A histidine at the end of a helix, with a second histidine right beside it, is the landmark of this site. The target is a rhodanese-like domain-containing protein from the Rickettsiales endosymbiont of Stachyamoeba lipophora, and the binder is a nanobody. All structures and outcomes here are computational estimates, and none has been measured.

Target sequence: MYKILNRGDFVNNLHAQGDASCERIDNSVLSIEAFSKLQSDSKAILLDVRTQEEWQTIGSPDLSSISRQAVKISWRRSPDMEINPHFLDEIMHILNSKQPTIYVMCRSGARSFQASEFLKHHGFNAINIMDGFEGSTKGQGWKNSNLPWGL

Starting nanobody: QVQLQESGGGLVQAGGSLRLSCAASGTGFSILSMGWYRQAPGKERELVASIPSSGSAVYADSVKGRFTISRDNAKNTVYLQMNSLKPEDTAVYYCAVFVLYLRNSGIIRDYWGQGTQVTVSS

Here is the predicted structure of the unmutated complex.
């Protein structure tokens, strides 16, 4: 059903061996790849897991050119940056029993990696955007790749 | 380090019920979610049901209305009540636990049980 990338994972020779006959697959993509996939799959969604403060002050993706809106649900909440205990319920409400591919984005890919792995654990088809909105060592990010965005 | 203790599988006639349990033990982590996956021979492992530490459970369409997942947070234990069992439910059922390690800035890991066989005869 799904595979989880576990760096440094220690398991007591348990169940992971059954599925571990294949290495875990990191299915992360760059922001430019994610936008291309969103254009070609009208059911796919972009999930921005940054904080409300980031959306308001830095900006967010603008998907109006493809007749969509980014879904905005925080993985961690400011100011304490604790994991949002309502994250799953909020996602399920938005999806309304649909099973779309979910491209998950944060600032630089770290929070969105955690969120995408959490969603995969719950059976969703989630894909991390590894360079995020503002970039990382993995890529330039949505904003710096001249993908559509705004305040 | 997380260790998982699964129980409750077995052979049952179609229409019958089974209750699976899975207890997680260890220190240094918090549990973000627990769940059950199953794998029939020749098929890929699929979600059956999962439940976050707070919030609503998720169910596969094939088991909605027949299976109920629940958890006891004090015991770090998840249960799967399987009612109205069908031969198609025959599989090895795996407990899965998604954890956040409290040190190292919150490293996330998943752990899987050894699996328990459920066989539903017609």
């Amino acid at each position: 059903m799904y595979k989880i990338l576990n760096r440094g994972d220690f398991v007591n020779n348990l169940h992971a061996q059954g599925d571990a006959s294949c290495e875990r697959i990191d299915n992360s993509v760059l922001s430019i790849e994610a936008f291309s996939k969103l254009q070609s799959d009208s059911k796919a969604i972009l999930l921005d897991v940054r904080t409300q403060e980031e959306w308001q002050t830095i900006g967010s993706p603008d998907l109006s050119s493809i007749s969509r809106q980014a879904v905005k649900i925080s993985w961690r909440r400011s100011p304490d940056m604790e994991i949002n205990p309502h994250f799953l319920d909020e996602i399920m409400h938005i999806l309304n029993s649909k099973q779309p591919t979910i491209y998950v984005m944060c600032r630089s890919g770290a929070r969105s990696f955690q969120a995408s792995e959490f969603l995969k654990h719950h059976g969703f088809n989630a894909i991390n955007i590894m360079d995020g909105f503002e970039g990382s060592t993995k890529g330039q990010g949505w904003k710096n790749s001249n993908l559509p965005w705004g305040l | 380090q997380v260790q998982l203790q699964e129980s409750g599988g077995g052979l049952v006639q179609a229409g019958g019920s089974l209750r699976l349990s899975c207890a997680a033990s260890g220190t240094g982590f918090s549990i973000l979610s627990m769940g059950w996956y199953r794998q029939a021979p020749g098929k890929e492992r699929e979600l059956v049901a999962s439940i976050p530490s707070s919030g609503s459970a998720v169910y596969a369409d094939s088991v909605k209305g027949r299976f109920t997942i629940s958890r006891d947070n004090a015991k770090n234990t998840v249960y799967l009540q399987m009612n109205s069992l069908k031969p198609e439910d025959t599989a090895v059922y795996y407990c899965a636990v998604f954890v956040l390690y409290l040190r190292n800035s919150g490293i996330i890991r998943d752990y899987w049980g050894q699996g328990t066989q459920v066989t539903v005869s017609s």

Numbering is sequential along each chain, with no antibody scheme. Mutations are always in the nanobody, and each trial is built on and compared with the template, meaning the best design so far.

We begin with Ser50→Ala in CDR2, where the serine hydrogen-bonds to target His122 and packs against it. The predicted verdict is an impaired binder. The variant has no reliable pose, but alanine lacks the hydroxyl, so losing that hydrogen bond is the likely cost.

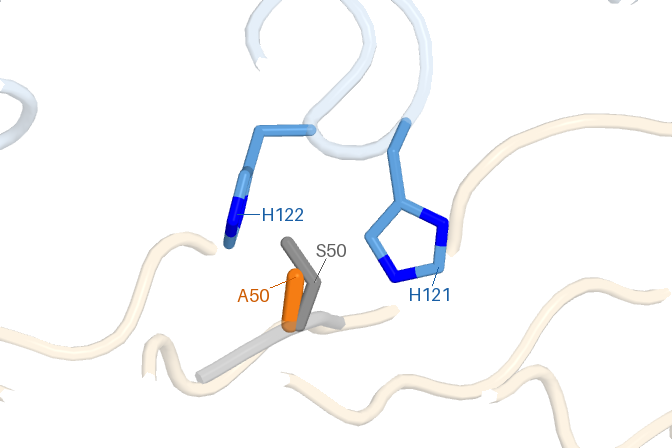
Ser50→Ala near target His121 and His122, with the old side chain gray, the new one orange and target residues blue. Here and below, any dashes link polar atoms that lie close in one sampled model; only those that persist from model to model count as bonds in the text.

Next door, Ile51→Tyr replaces a residue that only grazes target His122. Predicted binding goes down sharply, and the complex cannot be modelled with confidence. This position usually faces into the nanobody's fold, where a tyrosine may be too large.

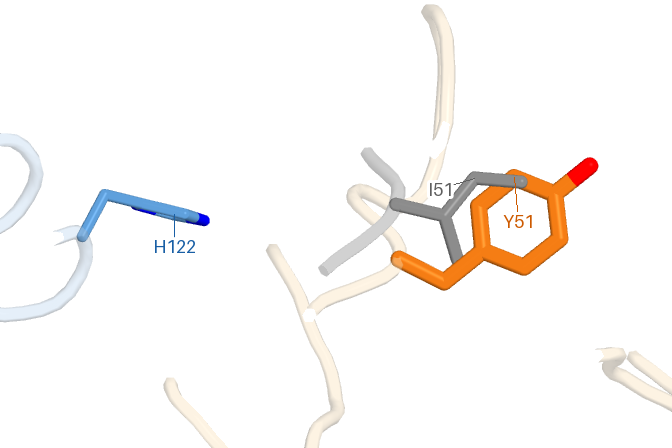
Ile51→Tyr with target His122.

Gly106→Asp and Asp110→Thr come together in CDR3. The glycine backbone hydrogen-bonds to target Gln114, and the aspartate forms a salt bridge with target Arg24. Relative to the template, the pair gives a much better predicted binder, and both are carried forward. Asp106 only brushes target Arg76 and Gln114, and Thr110 brushes target His121, but the pose shifts and binder Ile108 gains packing on target Phe113. Better seating of the loop may outweigh the lost polar contacts, though neither mutation can be credited alone.

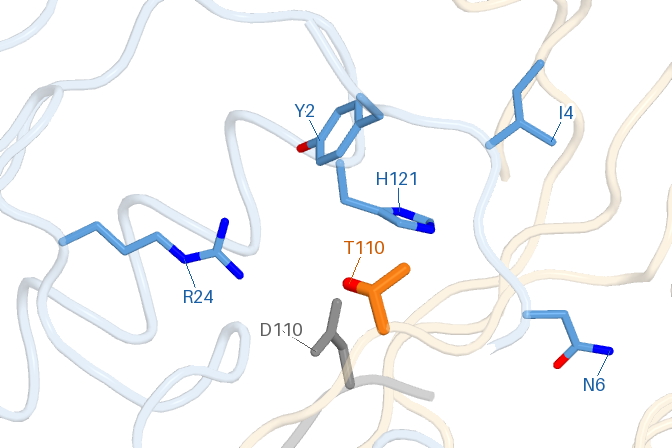
Asp110→Thr with target Tyr2, Ile4, Asn6, Arg24 and His121.

The next trial combines Gly35→Ile in CDR1 with Ile107→Arg in CDR3. The old residues lightly touch target His121 and Gln114, respectively. The modelled result is a badly impaired binder with no trustworthy pose. A branched side chain replacing glycine could crowd the histidine, but the arginine could also be responsible.

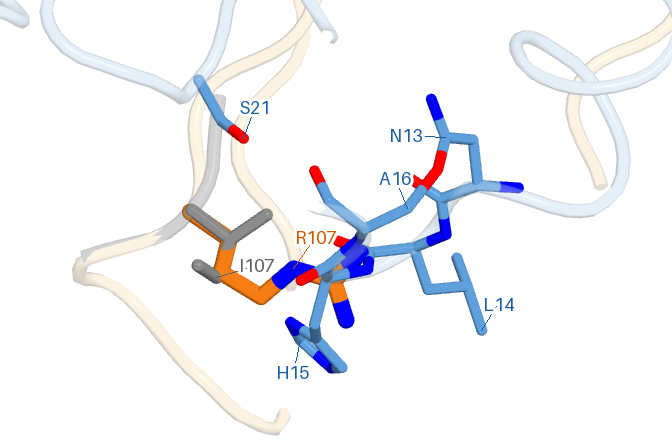
Ile107→Arg with target Asn13, Leu14, His15, Ala16 and Ser21.

Ser105→Asp is paired with Tyr111→His, both in CDR3. The serine backbone hydrogen-bonds to target Arg76 and Gln114, while the tyrosine has no consistent partner. Computed binding falls a long way. The pose moves and neither new residue holds a contact, so the loop seems to have lost an anchor, through either mutation or both.

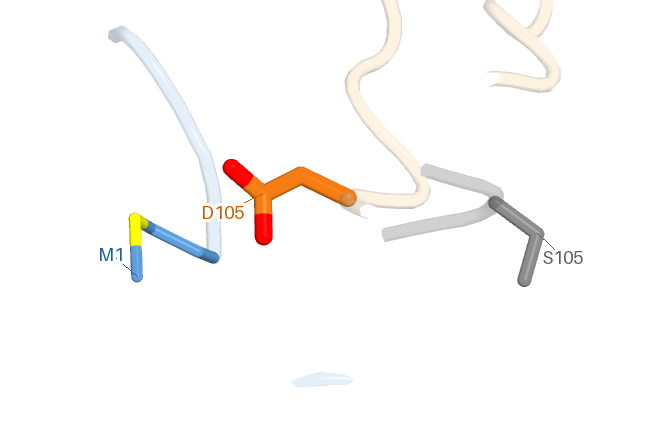
Ser105→Asp with target Met1.

Now take Ser54→Asn in CDR2 with Arg109→Ser in CDR3. Ser54 hydrogen-bonds to the backbone of target Pro85. Arg109 forms a salt bridge with target Asp19, bonds to the backbone of target Asn13 and Leu14, and packs on that leucine. The pair is predicted to bind more poorly than the template. Asn54 merely packs on the proline and Ser109 has no stable contact. In the shifted pose, binder Leu32 leaves target Trp75 and binder Ile108 leaves target Phe113. Losing the arginine's reach and charge is a plausible cause, but it is not tested alone.

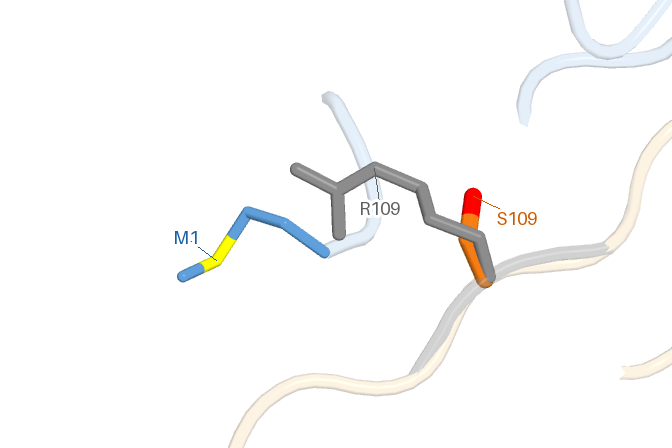
Arg109→Ser with target Met1.

Val97→Tyr changes a residue at the base of CDR3 that just skims target His121. The prediction is a severely impaired binder, with no dependable pose. The ring may disturb the packing that supports the loop.

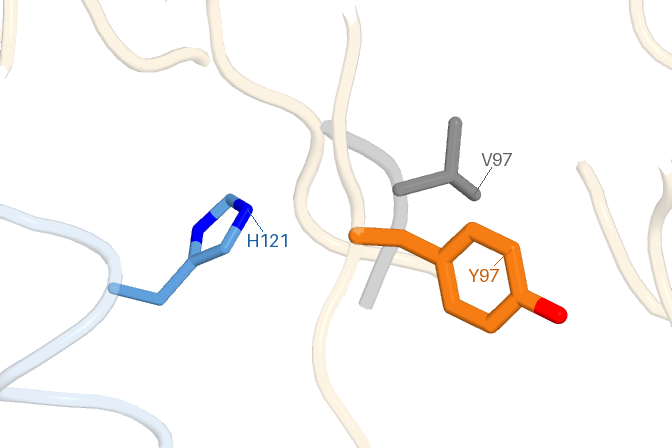
Val97→Tyr with target His121.

Ser105→Asp returns, this time with Tyr101→Leu. Tyr101 has no regular target contact, and Ser105 still bonds through its backbone to target Arg76 and Gln114. Predicted binding drops steeply, and no convincing pose emerges. Aspartate at 105 is common to both pairings, which makes it a suspect without proving the case.

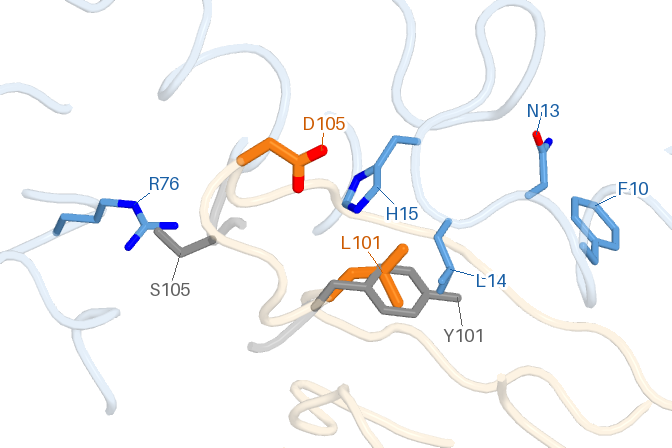
Ser105→Asp and Tyr101→Leu with target Phe10, Asn13, Leu14, His15 and Arg76.

Ser105→Asn probes the same serine and its backbone bonds alone. The variant is predicted to bind about as well as the template, which stays unchanged. Despite a shift in pose, Asn105 keeps the bond to target Arg76, though not to Gln114. Since asparagine is about the size of aspartate, any trouble with aspartate here probably comes from its charge.

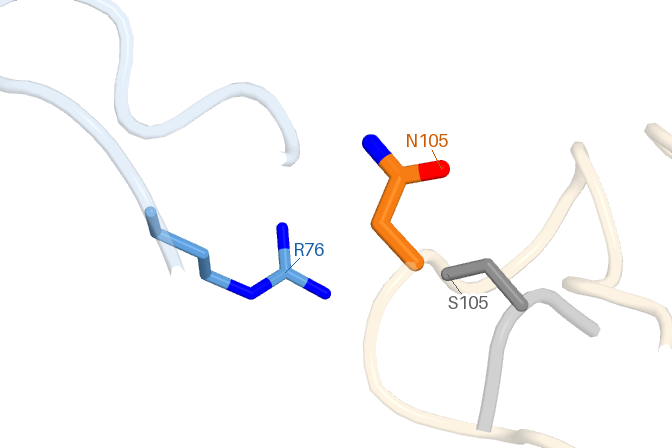
Ser105→Asn with target Arg76.

Back in CDR2, Pro52→Ala replaces a ring that packs on target Leu88 and His122. The computed verdict is an improved binder, and it becomes the template. Ala52 keeps only the Leu88 contact. As the pose adjusts, binder Tyr37, Ser54 and Ser56 lose hydrogen bonds involving backbone atoms, to target Lys120, Pro85 and Asp89 respectively. The contacts do not explain the gain, although a smaller, less rigid residue may let the loop settle.

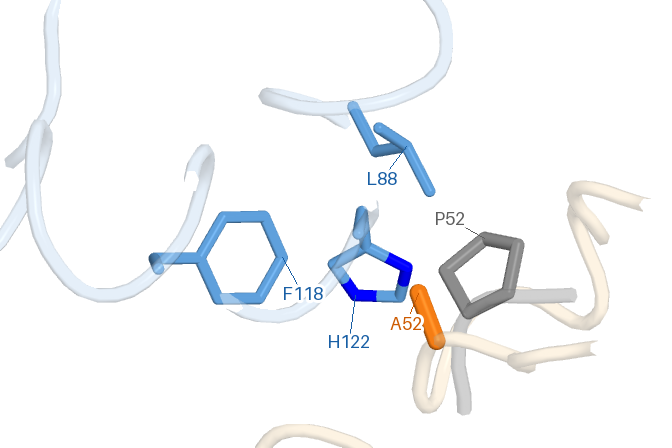
Pro52→Ala with target Leu88, Phe118 and His122.

Leu100→Ile alters a CDR3 residue that packs on target Ile83. Predicted binding goes down heavily. The nanobody adopts a different pose, with Ile100 hardly reaching Ile83. The two side chains are isomers, so branching next to the backbone probably spoils the reach or the loop's shape.

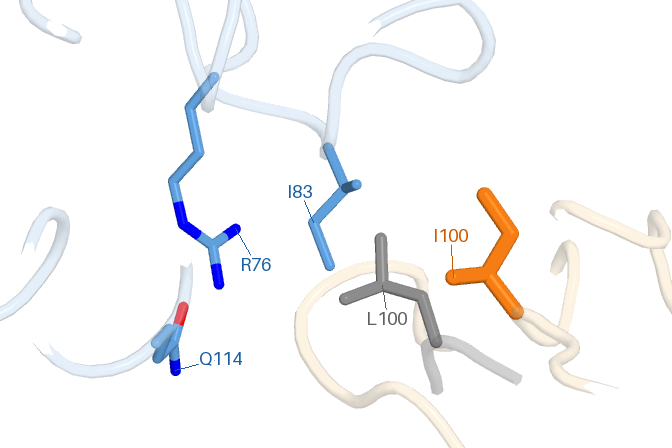
Leu100→Ile with target Arg76, Ile83 and Gln114.

Met34→Thr in CDR1 replaces a residue in marginal contact with target His121. Relative to the template, this makes a poorer predicted binder. The pose is different and Thr34 has no lasting contact. Methionine here normally fills the nanobody core, so a short polar replacement may loosen CDR1.

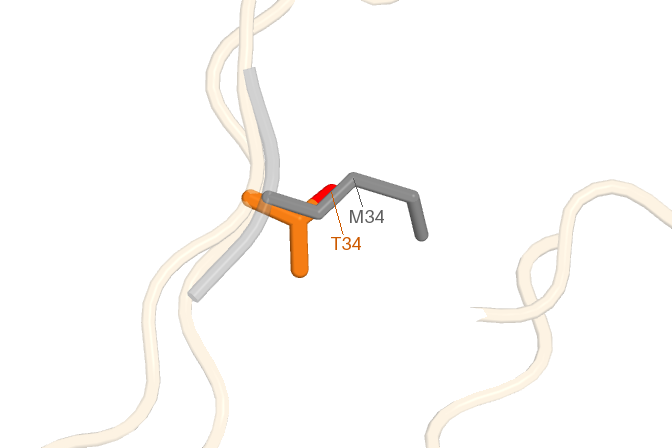
Met34→Thr, with no target residue near enough to be drawn.

Phe98→Leu in CDR3 changes a ring that lies against target Glu117, Phe118 and His121. The prediction is an improved binder, and the leucine is kept. Leu98 still packs on Phe118 and His121, and the pose shifts. Binder Ser33 trades its hydrogen bond to His121 for packing, binder Tyr37 regains the backbone of target Lys120, and binder Ala52 moves from target Leu88 to Phe118. The smaller hydrophobe seems to let its neighbors close around the helix.

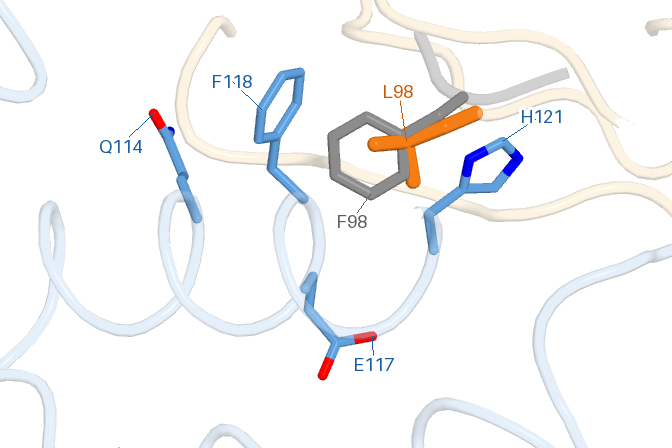
Phe98→Leu with target Gln114, Glu117, Phe118 and His121.

Ala96→Gly and Leu98→Ile are tried together. The alanine backbone hydrogen-bonds to target His121, and the leucine packs on target Phe118 and His121. Modelled binding falls sharply. Gly96 scarcely meets the histidine, and Ile98 loses Phe118. The shifted pose gives binder Asp106 a backbone bond to target Gln114, but binder Tyr37, Ala52 and Ile108 lose target Lys120, Phe118 and Phe113, respectively. Glycine's flexibility, isoleucine's branching or both could be responsible.

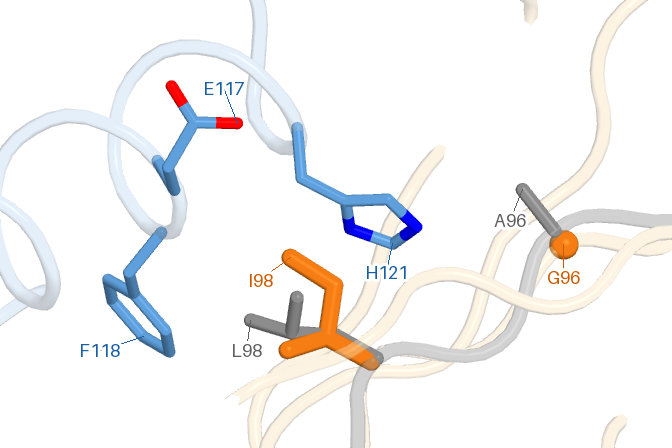
Leu98→Ile and Ala96→Gly with target Glu117, Phe118 and His121.

Ser50→Arg revisits the serine that bonds to and packs on target His122. It is expected to bind far more poorly than the template. Arg50 packs on both target histidines and bonds to the His121 backbone, and binder Thr110 also engages His121. However, the pose shifts, binder Ser33 loses its packing on both rings, and binder Ala96 loses its bond to His121. Taken with the alanine result, this suggests that position 50 needs to be both small and polar.

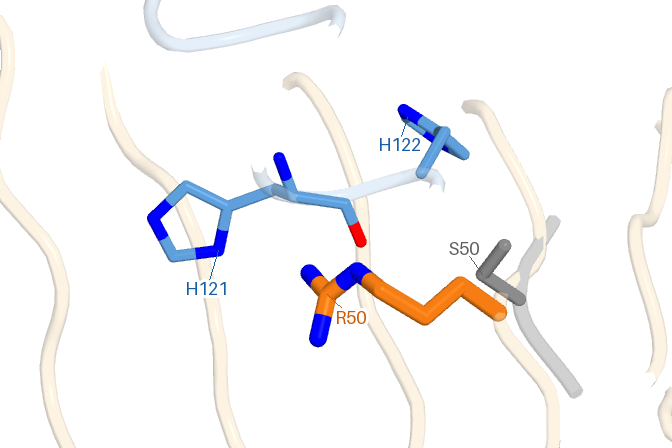
Ser50→Arg with target His121 and His122.

Ile51→Thr is combined with Ser54→Asp in CDR2. In this template, the old residues only graze target His122 and Pro85, respectively. The predicted verdict is a greatly impaired binder. Thr51 has no steady contact and Asp54 forms a salt bridge with target Arg77, while the pose shifts and binder Ser56 loses target Leu88 and Asp89. The new bridge may pull the loop off that helix, or threonine may weaken the loop's support.

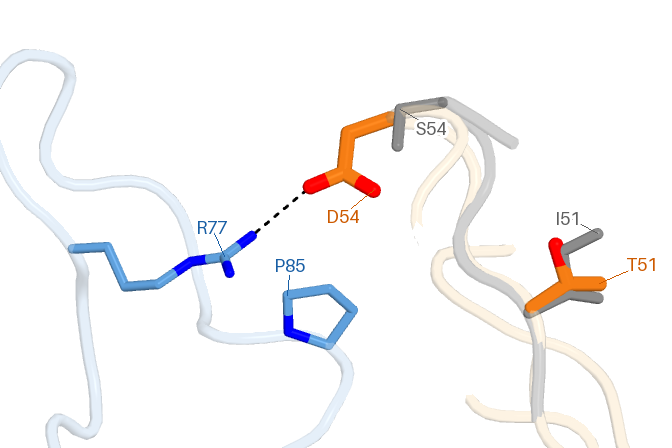
Ser54→Asp and Ile51→Thr with target Arg77 and Pro85.

The best design overall carries Pro52→Ala, Phe98→Leu, Gly106→Asp and Asp110→Thr. It has a confidently modelled interface and is predicted to bind far better than the starting nanobody.

Final sequence: QVQLQESGGGLVQAGGSLRLSCAASGTGFSILSMGWYRQAPGKERELVASIASSGSAVYADSVKGRFTISRDNAKNTVYLQMNSLKPEDTAVYYCAVLVLYLRNSDIIRTYWGQGTQVTVSS

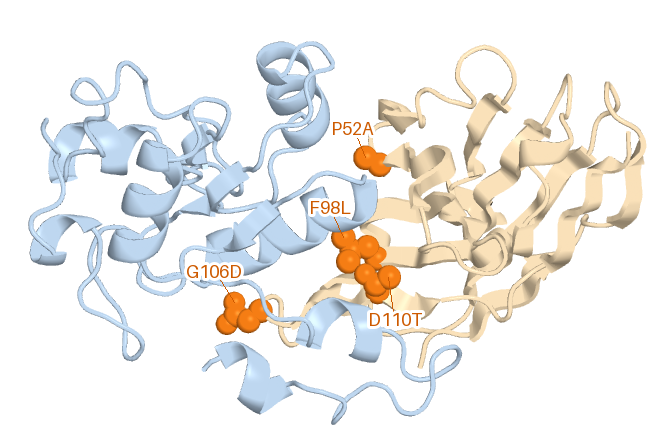
The whole final complex, with the target pale blue, the nanobody pale orange and the mutated side chains as orange spheres.

The predictions favor a binder that fits closely around target His121 and His122. Small polar side chains suit this pair, with binder Ser33 and Ser50 bonding to His122. The backbone of binder Ala96 bonds to His121, and binder Tyr37 reaches the backbone of target Lys120 and His121. Beside them, target Phe118 favors modest hydrophobes, namely binder Leu32, Ala52 and Leu98.

Around that center, the models favor aliphatic packing from binder Ile108 on target Phe113 and from binder Val58 on target Leu88 and Met92. Binder Ser56 supplies a hydrogen bond to target Asp89, and a neutral polar residue at binder 105 holds target Arg76 through its backbone. Leucine is preferred to isoleucine at binder 100, and methionine to threonine at 34.

The predictions argue against bulky replacements at binder 50, 51 and 97 and, less certainly, against aspartate at 105 or giving up Arg109. They also give no reason to chase salt bridges at the edge of the site if the fit around the histidines and neighboring helix faces suffers.